# Mutating a minibinder against Tetratricopeptide repeat 10

The target is Tetratricopeptide repeat 10, from Pentapetalae.

Target sequence: MQSEANKQPEEMENLKEAKGKRDTTLPTSDLPEVAPEAKKKAAEAKSRGDEAFKRKDFHTAVDAYTQAIDFDPTDAMLLSNRSLCWIRIGQPDQALTDAKACRALRPDWPKACYREGAALRLLQKYDEAANAFYEGVQLDPENKELVNAFREAVEAGRKFHSEDKEKS

Starting binder sequence: QSLENMEGLSRPEREAMTIREYRELFLEWLEDLIADLEEAQAAGEPIDEAELRALQARAAIVRAQGQ

The two are predicted to dock like this:
């Protein structure tokens, strides 16, 4: 038994009561009680989405990533993954919405720029696509995927505009 | 105009030259699009004025990023 000289008064009663009263739920005020369980559920749903994506079941992947986003709406990777699924499904309007939300969460992330550009390219909005890719190039100038996507968007945009003038 | 001796440059110097090259390519295209719409407008042809304004705004932003 420790003598009382070895215990601070606060430690004697608060330590025992803290152990008994302070179960494993430590900070209660600023942490949402759902956050740790919500993050776990988000991770489980994401794993189902990743598995569906690998087997090219993109509708199931969208549903799983949607569930993950509902649990953790601040995870930009989930929005990036769902945007890619929408591209694979041929729904570039939905892909663009997710890419813009991804950009809002992580404005300095080159992959978010790429997702936006890819969606805009499928919408045939080549000047906007080139702008999104160009913003990604400014963030990561040696990223070959971004540089190539930018060049291709400008080239496709010039061809698209040239064909439009011929019809006039 | 791009310099050919990129191999002797530091990474920050290569990145700056890369960004400048692609900014110039993008501005050149945007200015071509703007000029075509302005020519059509001057000729009395109907144009998408919202598109012209959007292209002008984008070119201004891209140009400012190069300063």
């Amino acid at each position: 038994m420790q003598s009382e000289a070895n215990k601070q008064p606060e430690e004697m009663e608060n330590l025992k009561e803290a152990k008994g009263k302070r179960d494993t739920t430590l900070p209660t005020s600023d942490l949402p009680e759902v956050a740790p369980e919500a993050k776990k559920k988000a991770a489980e749903a994401k794993s189902r989405g990743d598995e569906a994506f690998k087997r090219k079941d993109f509708h199931t992947a969208v549903d799983a990533y949607t569930q993950a986003i509902d649990f953790d709406p601040t995870d930009a990777m989930l929005l990036s993954n769902r945007s890619l699924c929408w591209i694979r499904i041929g729904q570039p309007d939905q892909a663009l919405t997710d890419a813009k939300a991804c950009r809002a969460l992580r404005p300095d992330w080159p992959k978010a720029c790429y997702r936006e550009g890819a969606a805009l390219r499928l919408l045939q909005k080549y000047d906007e696509a080139a702008n999104a890719f160009y913003e990604g190039v400014q963030l990561d100038p040696e990223n070959k995927e971004l540089v190539n996507a930018f060049r291709e968007a400008v080239e496709a945009g010039r061809k698209f505009h040239s064909e439009d003038k011929e019809k006039s | 105009q791009s310099l050919e001796n990129m191999e002797g440059l530091s990474r920050p110097e290569r990145e700056a030259m890369t960004i400048r090259e692609y900014r110039e390519l993008f501005l050149e295209w945007l200015e071509d699009l703007i000029a075509d719409l302005e020519e059509a407008q001057a000729a009395g042809e109907p144009i998408d004025e919202a598109e012209l304004r959007a292209l002008q705004a984008r070119a201004a932003i891209v140009r400012a990023q190069g300063q």

Every structure and binding outcome here is predicted by computation, and none has been measured.

## 1. Y22A

Tyr22, on the binder's first helix, lies against target Val147, Phe150 and Arg151 and hydrogen-bonds to that arginine. What happens when it becomes alanine?

Prediction: The mutant is predicted to bind more weakly, so the starting design remains the current lead. Ala22 reaches only target Phe150, the binder shifts, and its Arg11 and Arg14 lose their salt bridges to target Glu142. A methyl group probably cannot fill the space the ring leaves.

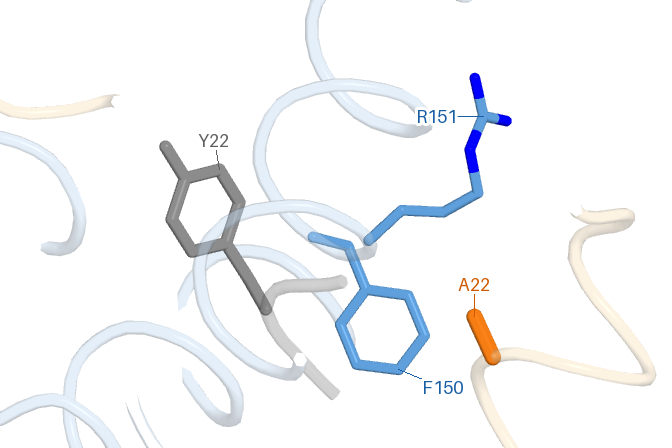
Y22A near target Phe150 and Arg151, with the old binder laid onto the new pose, the old side chain gray, the new one orange and target residues blue. Throughout, dashed lines are the polar contacts of just the one model drawn; a bond that most other predictions lack is treated as absent in the text.

## 2. E28Q

Binder Glu28, in the first helix, only grazes target Arg158. Does swapping it for uncharged glutamine matter?

Prediction: Predicted affinity decreases sharply, and the mutation is dropped. Gln28 still grazes the arginine. Farther off, binder Tyr22 gains contacts with target Val154 and Glu155, while the salt bridges to target Glu142 disappear. The local contacts do not explain so large a loss.

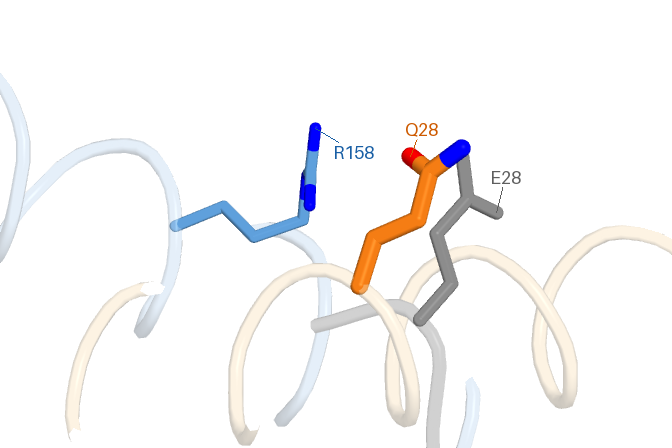
E28Q beside target Arg158.

## 3. T18I

Thr18, in the binder's first helix, rests on Pro141 in a target loop. How does isoleucine fare here?

Prediction: Predicted binding is stronger, and this mutant becomes the current lead. Ile18 touches the same proline. Both side chains are beta-branched, but isoleucine is larger and has no hydroxyl, which plausibly makes it a better match for the nonpolar proline ring.

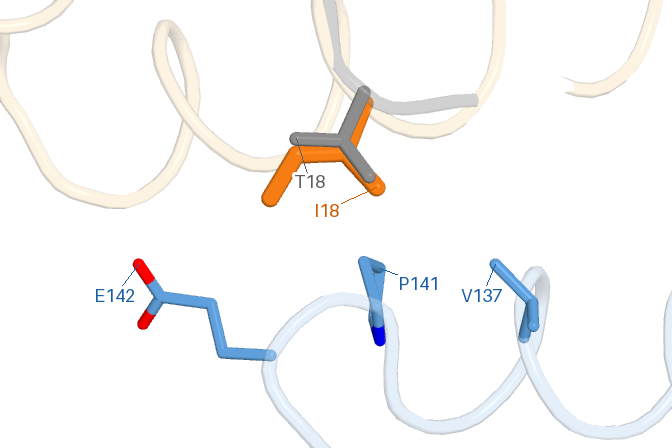
T18I with target Val137, Pro141 and Glu142.

## 4. I19V

The neighboring binder residue, Ile19, contacts target Gln138 and Pro141. What is the effect of shortening it to valine?

Prediction: The mutation is predicted to be neutral and is not kept. Val19 meets the same partners, suggesting that isoleucine's extra carbon contributes little.

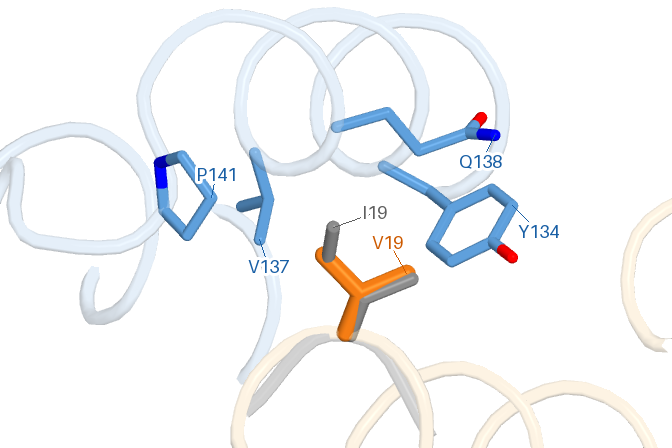
I19V with target Tyr134, Val137, Gln138 and Pro141.

## 5. I19R

What if binder Ile19, against target Gln138 and Pro141, instead becomes a long, positively charged arginine?

Prediction: Predicted affinity is about the same, so the current lead keeps isoleucine. Arg19 preserves both contacts and adds a hydrogen bond to the backbone of target Gln138. Its hydrocarbon stem may stand in for isoleucine, and the added bond brings no evident net gain.

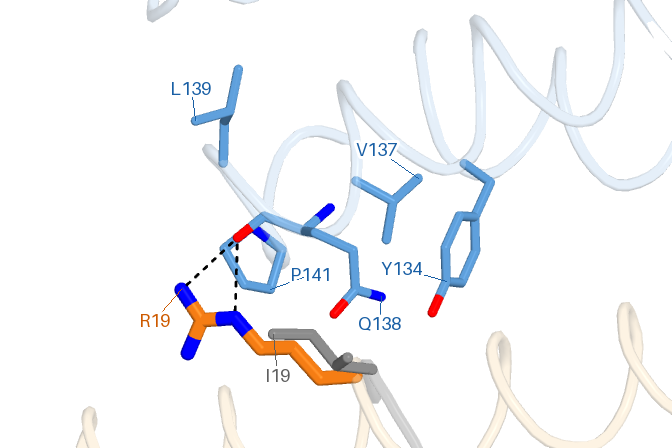
I19R with target Tyr134, Gln138, Leu139 and Pro141.

## 6. R58H

From the binder's second helix, Arg58 forms a salt bridge with target Asp127 and leans on target Asn131. How does histidine compare?

Prediction: This mutant is predicted to bind far more weakly, and arginine stays. His58 touches and hydrogen-bonds to target Asn131, but the salt bridge is gone. Shorter and mostly uncharged, histidine is probably a poor partner for this acidic part of the target.

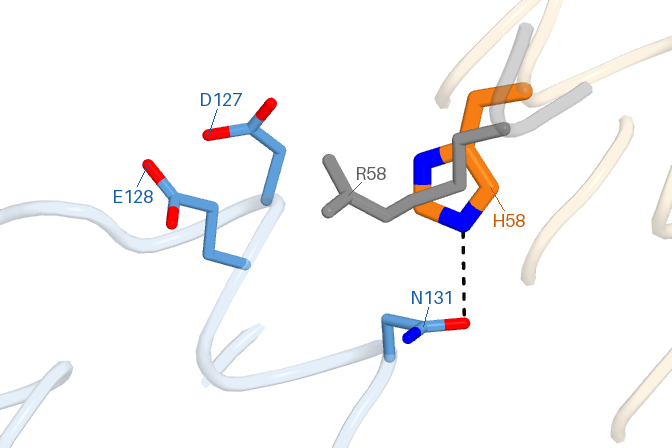
R58H facing target Asp127, Glu128 and Asn131.

## 7. Y22P

In the current lead, Tyr22 covers target Val147, Phe150 and Arg151. What follows from putting proline in its place?

Prediction: Predicted binding is much weaker, and the mutant is set aside. Pro22 contacts target Tyr134, Val137 and Phe150, while binder Glu15 and Ile18 lose touch with target Pro141. Proline lacks both the aromatic ring and the backbone hydrogen that a helix uses, so it likely costs packing and distorts the helix.

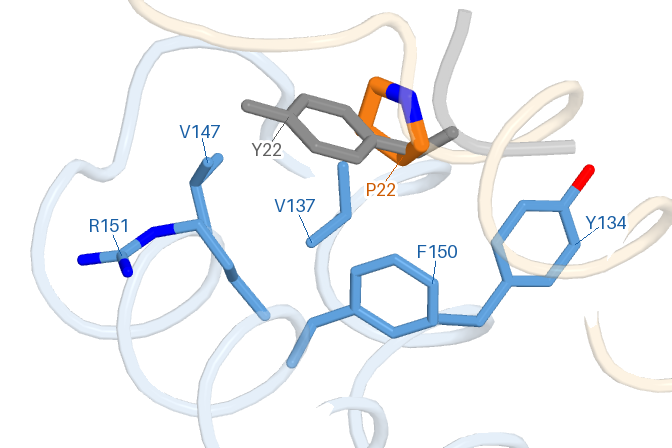
Y22P among target Tyr134, Val137, Val147, Phe150 and Arg151.

## 8. L30E

Leu30, in the binder's first helix, makes no consistent contact with the target. What does glutamate do at this position?

Prediction: The mutation is predicted to be strongly deleterious and is discarded. The binder can no longer be placed reliably on the target, so there are no new contacts to read. Leucine may help hold the binder's own helices together, a job that a charged side chain would do badly.

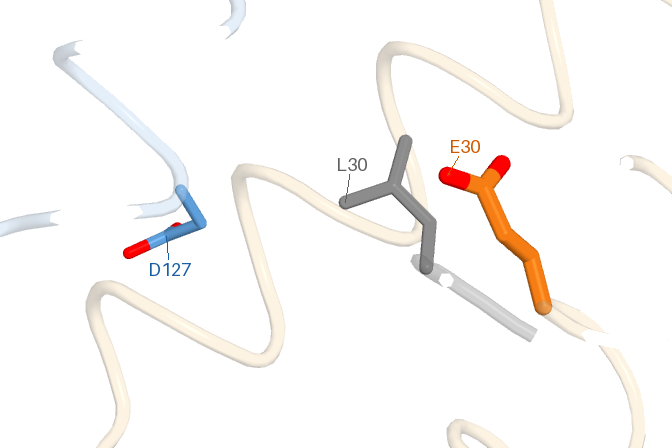
L30E laid onto the earlier design's pose, with target Asp127.

## 9. E28S

Binder Glu28 has only marginal contact with target Arg158. How does a small, polar serine perform there?

Prediction: Predicted binding is essentially unchanged, and the current lead stands. Ser28 is just as peripheral. Because serine also removes the negative charge, charge loss alone cannot account for the E28Q result.

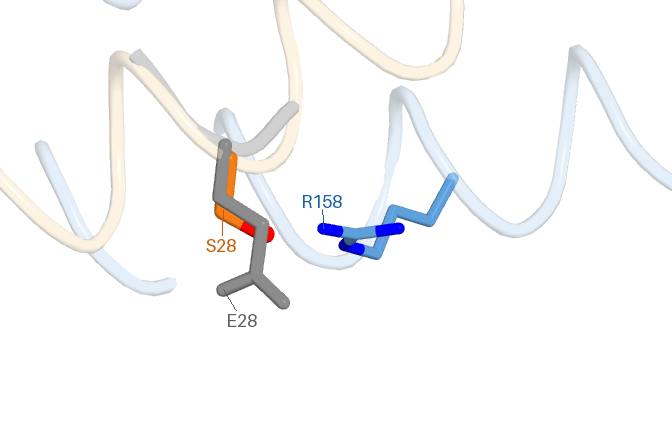
E28S beside target Arg158.

## 10. F26D

Phe26, midway along the binder's first helix, nestles among target Ala130, Asn131, Tyr134 and Phe150. What is the result of substituting aspartate?

Prediction: Predicted affinity decreases greatly, so phenylalanine is retained. No dependable arrangement of the complex emerges. A likely cause is the cost of stripping water from a carboxylate to bury it in a largely nonpolar site.

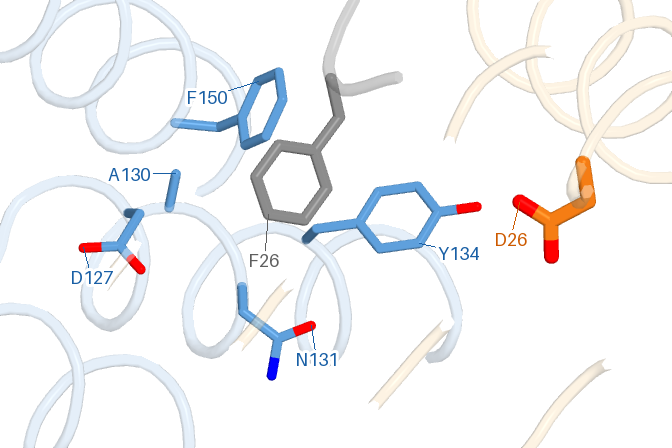
F26D laid onto the earlier design's pose, with target Ala130, Asn131, Tyr134 and Phe150.

## 11. W29Y

About a helical turn along, binder Trp29 spans target Tyr126, Asp127, Val154, Gly157 and Arg158. What changes with tyrosine?

Prediction: The mutant is predicted to bind more tightly, making T18I+W29Y the current lead. Tyr29 gives up target Tyr126 but keeps the other partners. Binder Tyr22 now reaches target Val137, and binder Gln65 hydrogen-bonds to target Tyr134. The smaller ring may let the binder settle more comfortably.

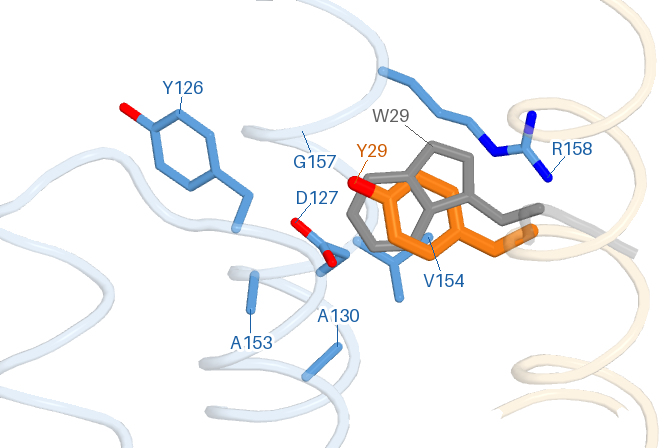
W29Y among target Tyr126, Asp127, Val154, Gly157 and Arg158.

## 12. Y29S

Binder Tyr29 sits against target Asp127, Val154, Gly157 and Arg158. What happens with serine, which has a hydroxyl but no ring?

Prediction: Much weaker binding is predicted, and tyrosine stays. Ser29 contacts only target Asp127, with which it forms a hydrogen bond. The binder moves, and its Arg14 loses the salt bridge to target Glu142. Aromatic bulk seems necessary to span this stretch of the target.

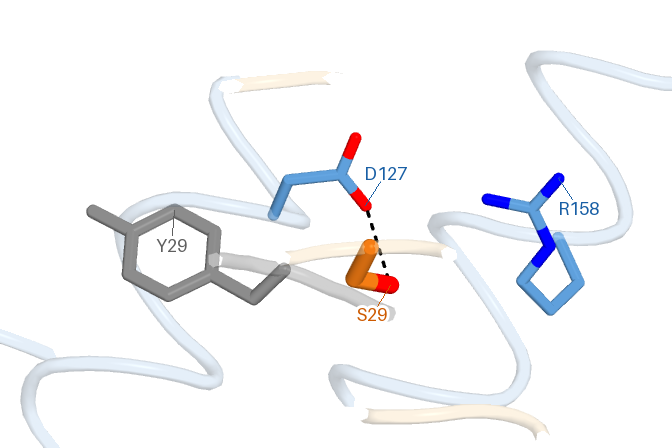
Y29S near target Asp127 and Arg158, with the old binder laid onto the new pose.

## 13. E21H

Glu21, in the binder's first helix, has no regular partner on the target. Does histidine make a difference?

Prediction: Predicted affinity holds about level, and the mutation is not adopted. His21 finds no lasting partner either, so the position probably contributes little to the interface.

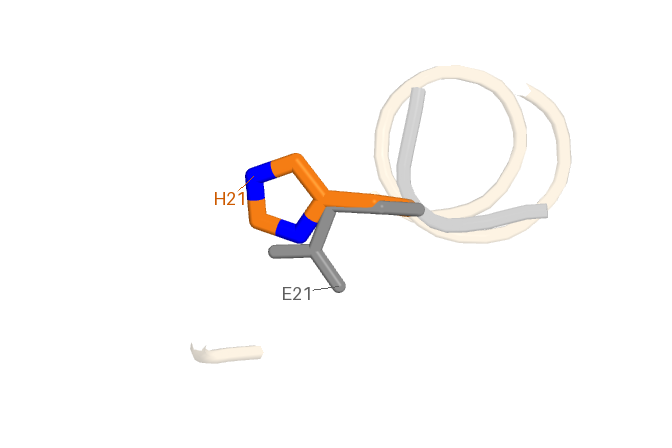
E21H, with no target residue near enough to be drawn.

## 14. V62L

Val62, on the binder's second helix, touches target Tyr134. How does the larger leucine fare?

Prediction: The change is predicted to be neutral, leaving the current lead in place. Leu62 meets the same tyrosine. Binder Leu25 gains contact with target Val154, while binder Tyr22 loses target Val137. Either aliphatic side chain appears adequate against the ring.

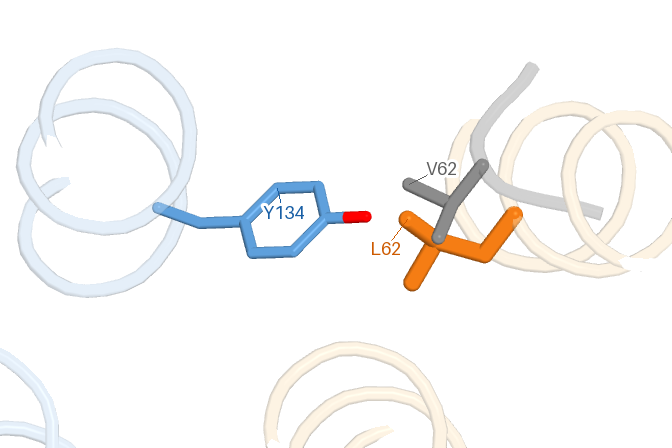
V62L beside target Tyr134.

## 15. L33T

Late in the binder's first helix, Leu33 lies against target His161. What does the smaller, more polar threonine do?

Prediction: The mutant is predicted to bind about as tightly and is not carried forward. Thr33 still touches the histidine. Binder Tyr29 gains hydrogen bonds to target Asp127 and His161, while binder Asp36 loses its hold on that histidine. These changes may offset one another.

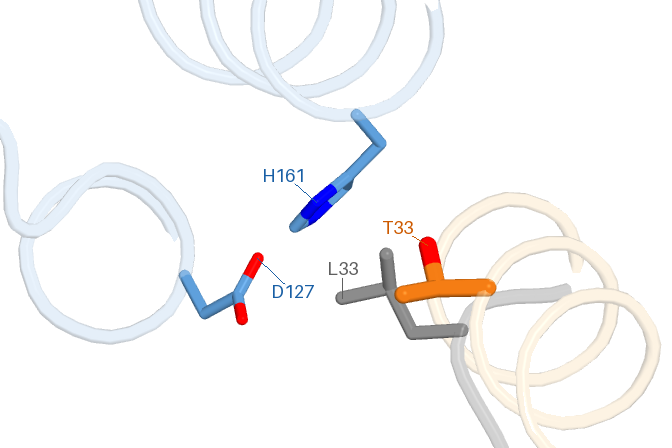
L33T with target Asp127 and His161.

## 16. F26N

Binder Phe26 contacts target Ala130, Asn131, Tyr134 and Phe150. What is the outcome with asparagine, the amide counterpart of aspartate?

Prediction: There is little change in predicted affinity, and the current lead keeps phenylalanine. Asn26 hydrogen-bonds to target Asn131 and still touches target Tyr134 and Phe150. The polar bond may compensate for lost packing. This suggests that aspartate's problem is charge more than size, although F26D is made in an earlier lead.

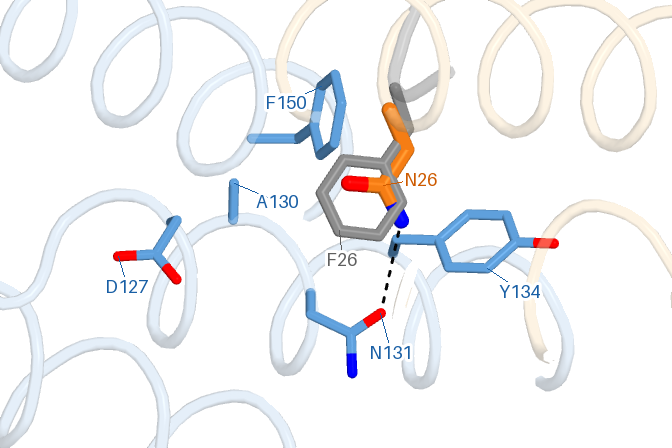
F26N among target Ala130, Asn131, Tyr134 and Phe150.

## 17. Y22P

With W29Y present, binder Tyr22 contacts target Val137, Val147, Phe150 and Arg151 and hydrogen-bonds to the arginine. How does proline behave in this background?

Prediction: Proline is again predicted to be strongly deleterious and is rejected. Pro22 touches target Tyr134, Val137 and Phe150 but misses target Val147 and Arg151, and binder Ile19 parts from target Pro141. Shorter reach and helix strain remain the likely causes.

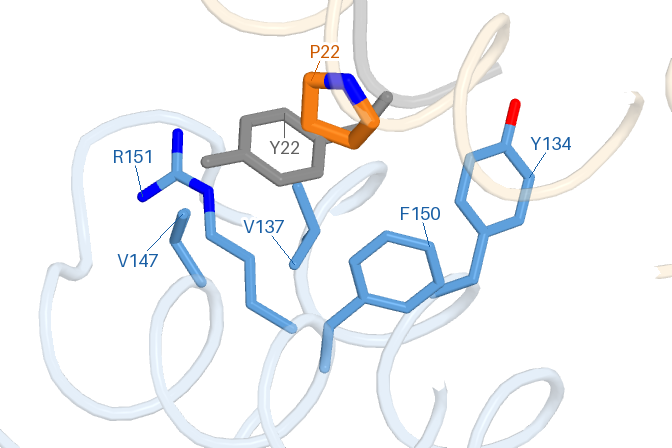
Y22P with target Tyr134, Val137, Val147, Phe150 and Arg151.

## 18. F26R

What if binder Phe26, set among target Ala130, Asn131, Tyr134 and Phe150, becomes arginine?

Prediction: Predicted affinity decreases steeply, and the current lead is unchanged. Arg26 hydrogen-bonds to target Asn131 and keeps the aromatic neighbors, but loses target Ala130. Binder Arg58 loses its own hydrogen bond to that asparagine, and binder Glu51 comes close to the like-charged target Asp127. Taken with F26D and F26N, this suggests a site that accepts a neutral amide but neither charge.

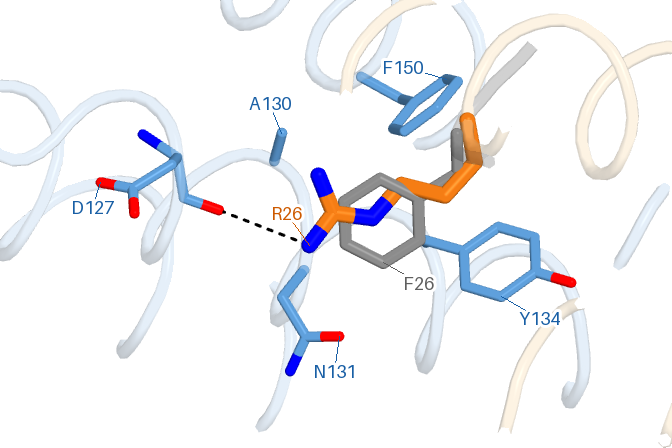
F26R with target Asp127, Ala130, Asn131, Tyr134 and Phe150.

## 19. Q65S

Gln65, near the end of the binder's second helix, hydrogen-bonds to target Tyr134 and Gln138. What is the effect of serine?

Prediction: Predicted binding is comparable, and glutamine stays. Ser65 keeps the bond to target Tyr134 but not the one to target Gln138, which therefore seems dispensable.

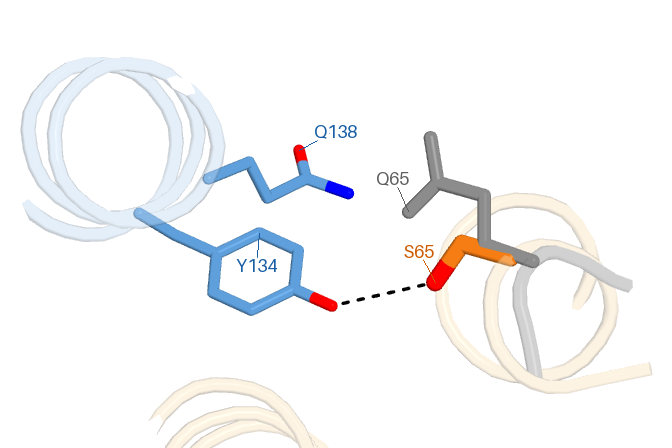
Q65S with target Tyr134 and Gln138.

## What this target wants from a binder

The best design in the series is T18I+W29Y, which is predicted to bind far more tightly than the starting design.

Final binder sequence: QSLENMEGLSRPEREAMIIREYRELFLEYLEDLIADLEEAQAAGEPIDEAELRALQARAAIVRAQGQ

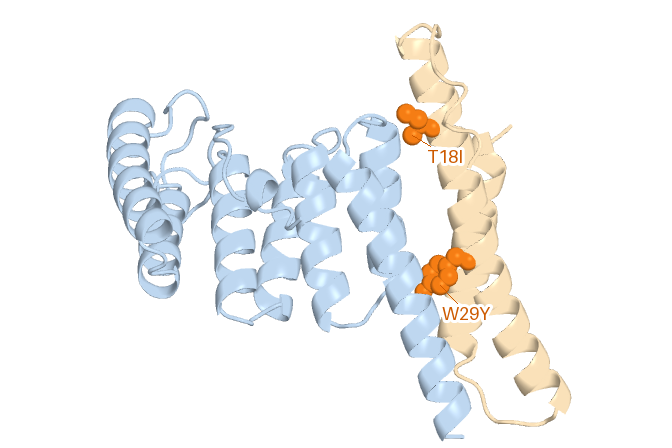
The final complex, with the target pale blue, the binder pale orange and the T18I+W29Y side chains as orange spheres.

The predictions favor a stripe of nonpolar and aromatic side chains along the binder's first helix. Position 18 prefers isoleucine to threonine against target Pro141. Position 22 does best with tyrosine, reaching across target Val147, Phe150 and Arg151. Position 26 takes an uncharged residue, phenylalanine or asparagine, beside target Tyr134 and Phe150. Position 29 calls for an aromatic ring near target Val154 and Arg158, with tyrosine ahead of tryptophan.

On the second helix, arginine is favored over histidine at position 58, though in the final model it engages target Asn131 without the earlier salt bridge. Charged pairs flank the stripe, joining binder Arg14, Asp32 and Asp36 to target Glu142, Arg158 and Lys165, respectively, but no mutant tests these binder residues directly. Binder positions 19, 21, 33, 62 and 65 tolerate the substitutions tried.

The predictions argue against alanine or proline at binder position 22, either charge at 26 and serine at 29. They also disfavor glutamate at 30 and, for unclear reasons, glutamine at 28, so a residue with little target contact is not necessarily free to change.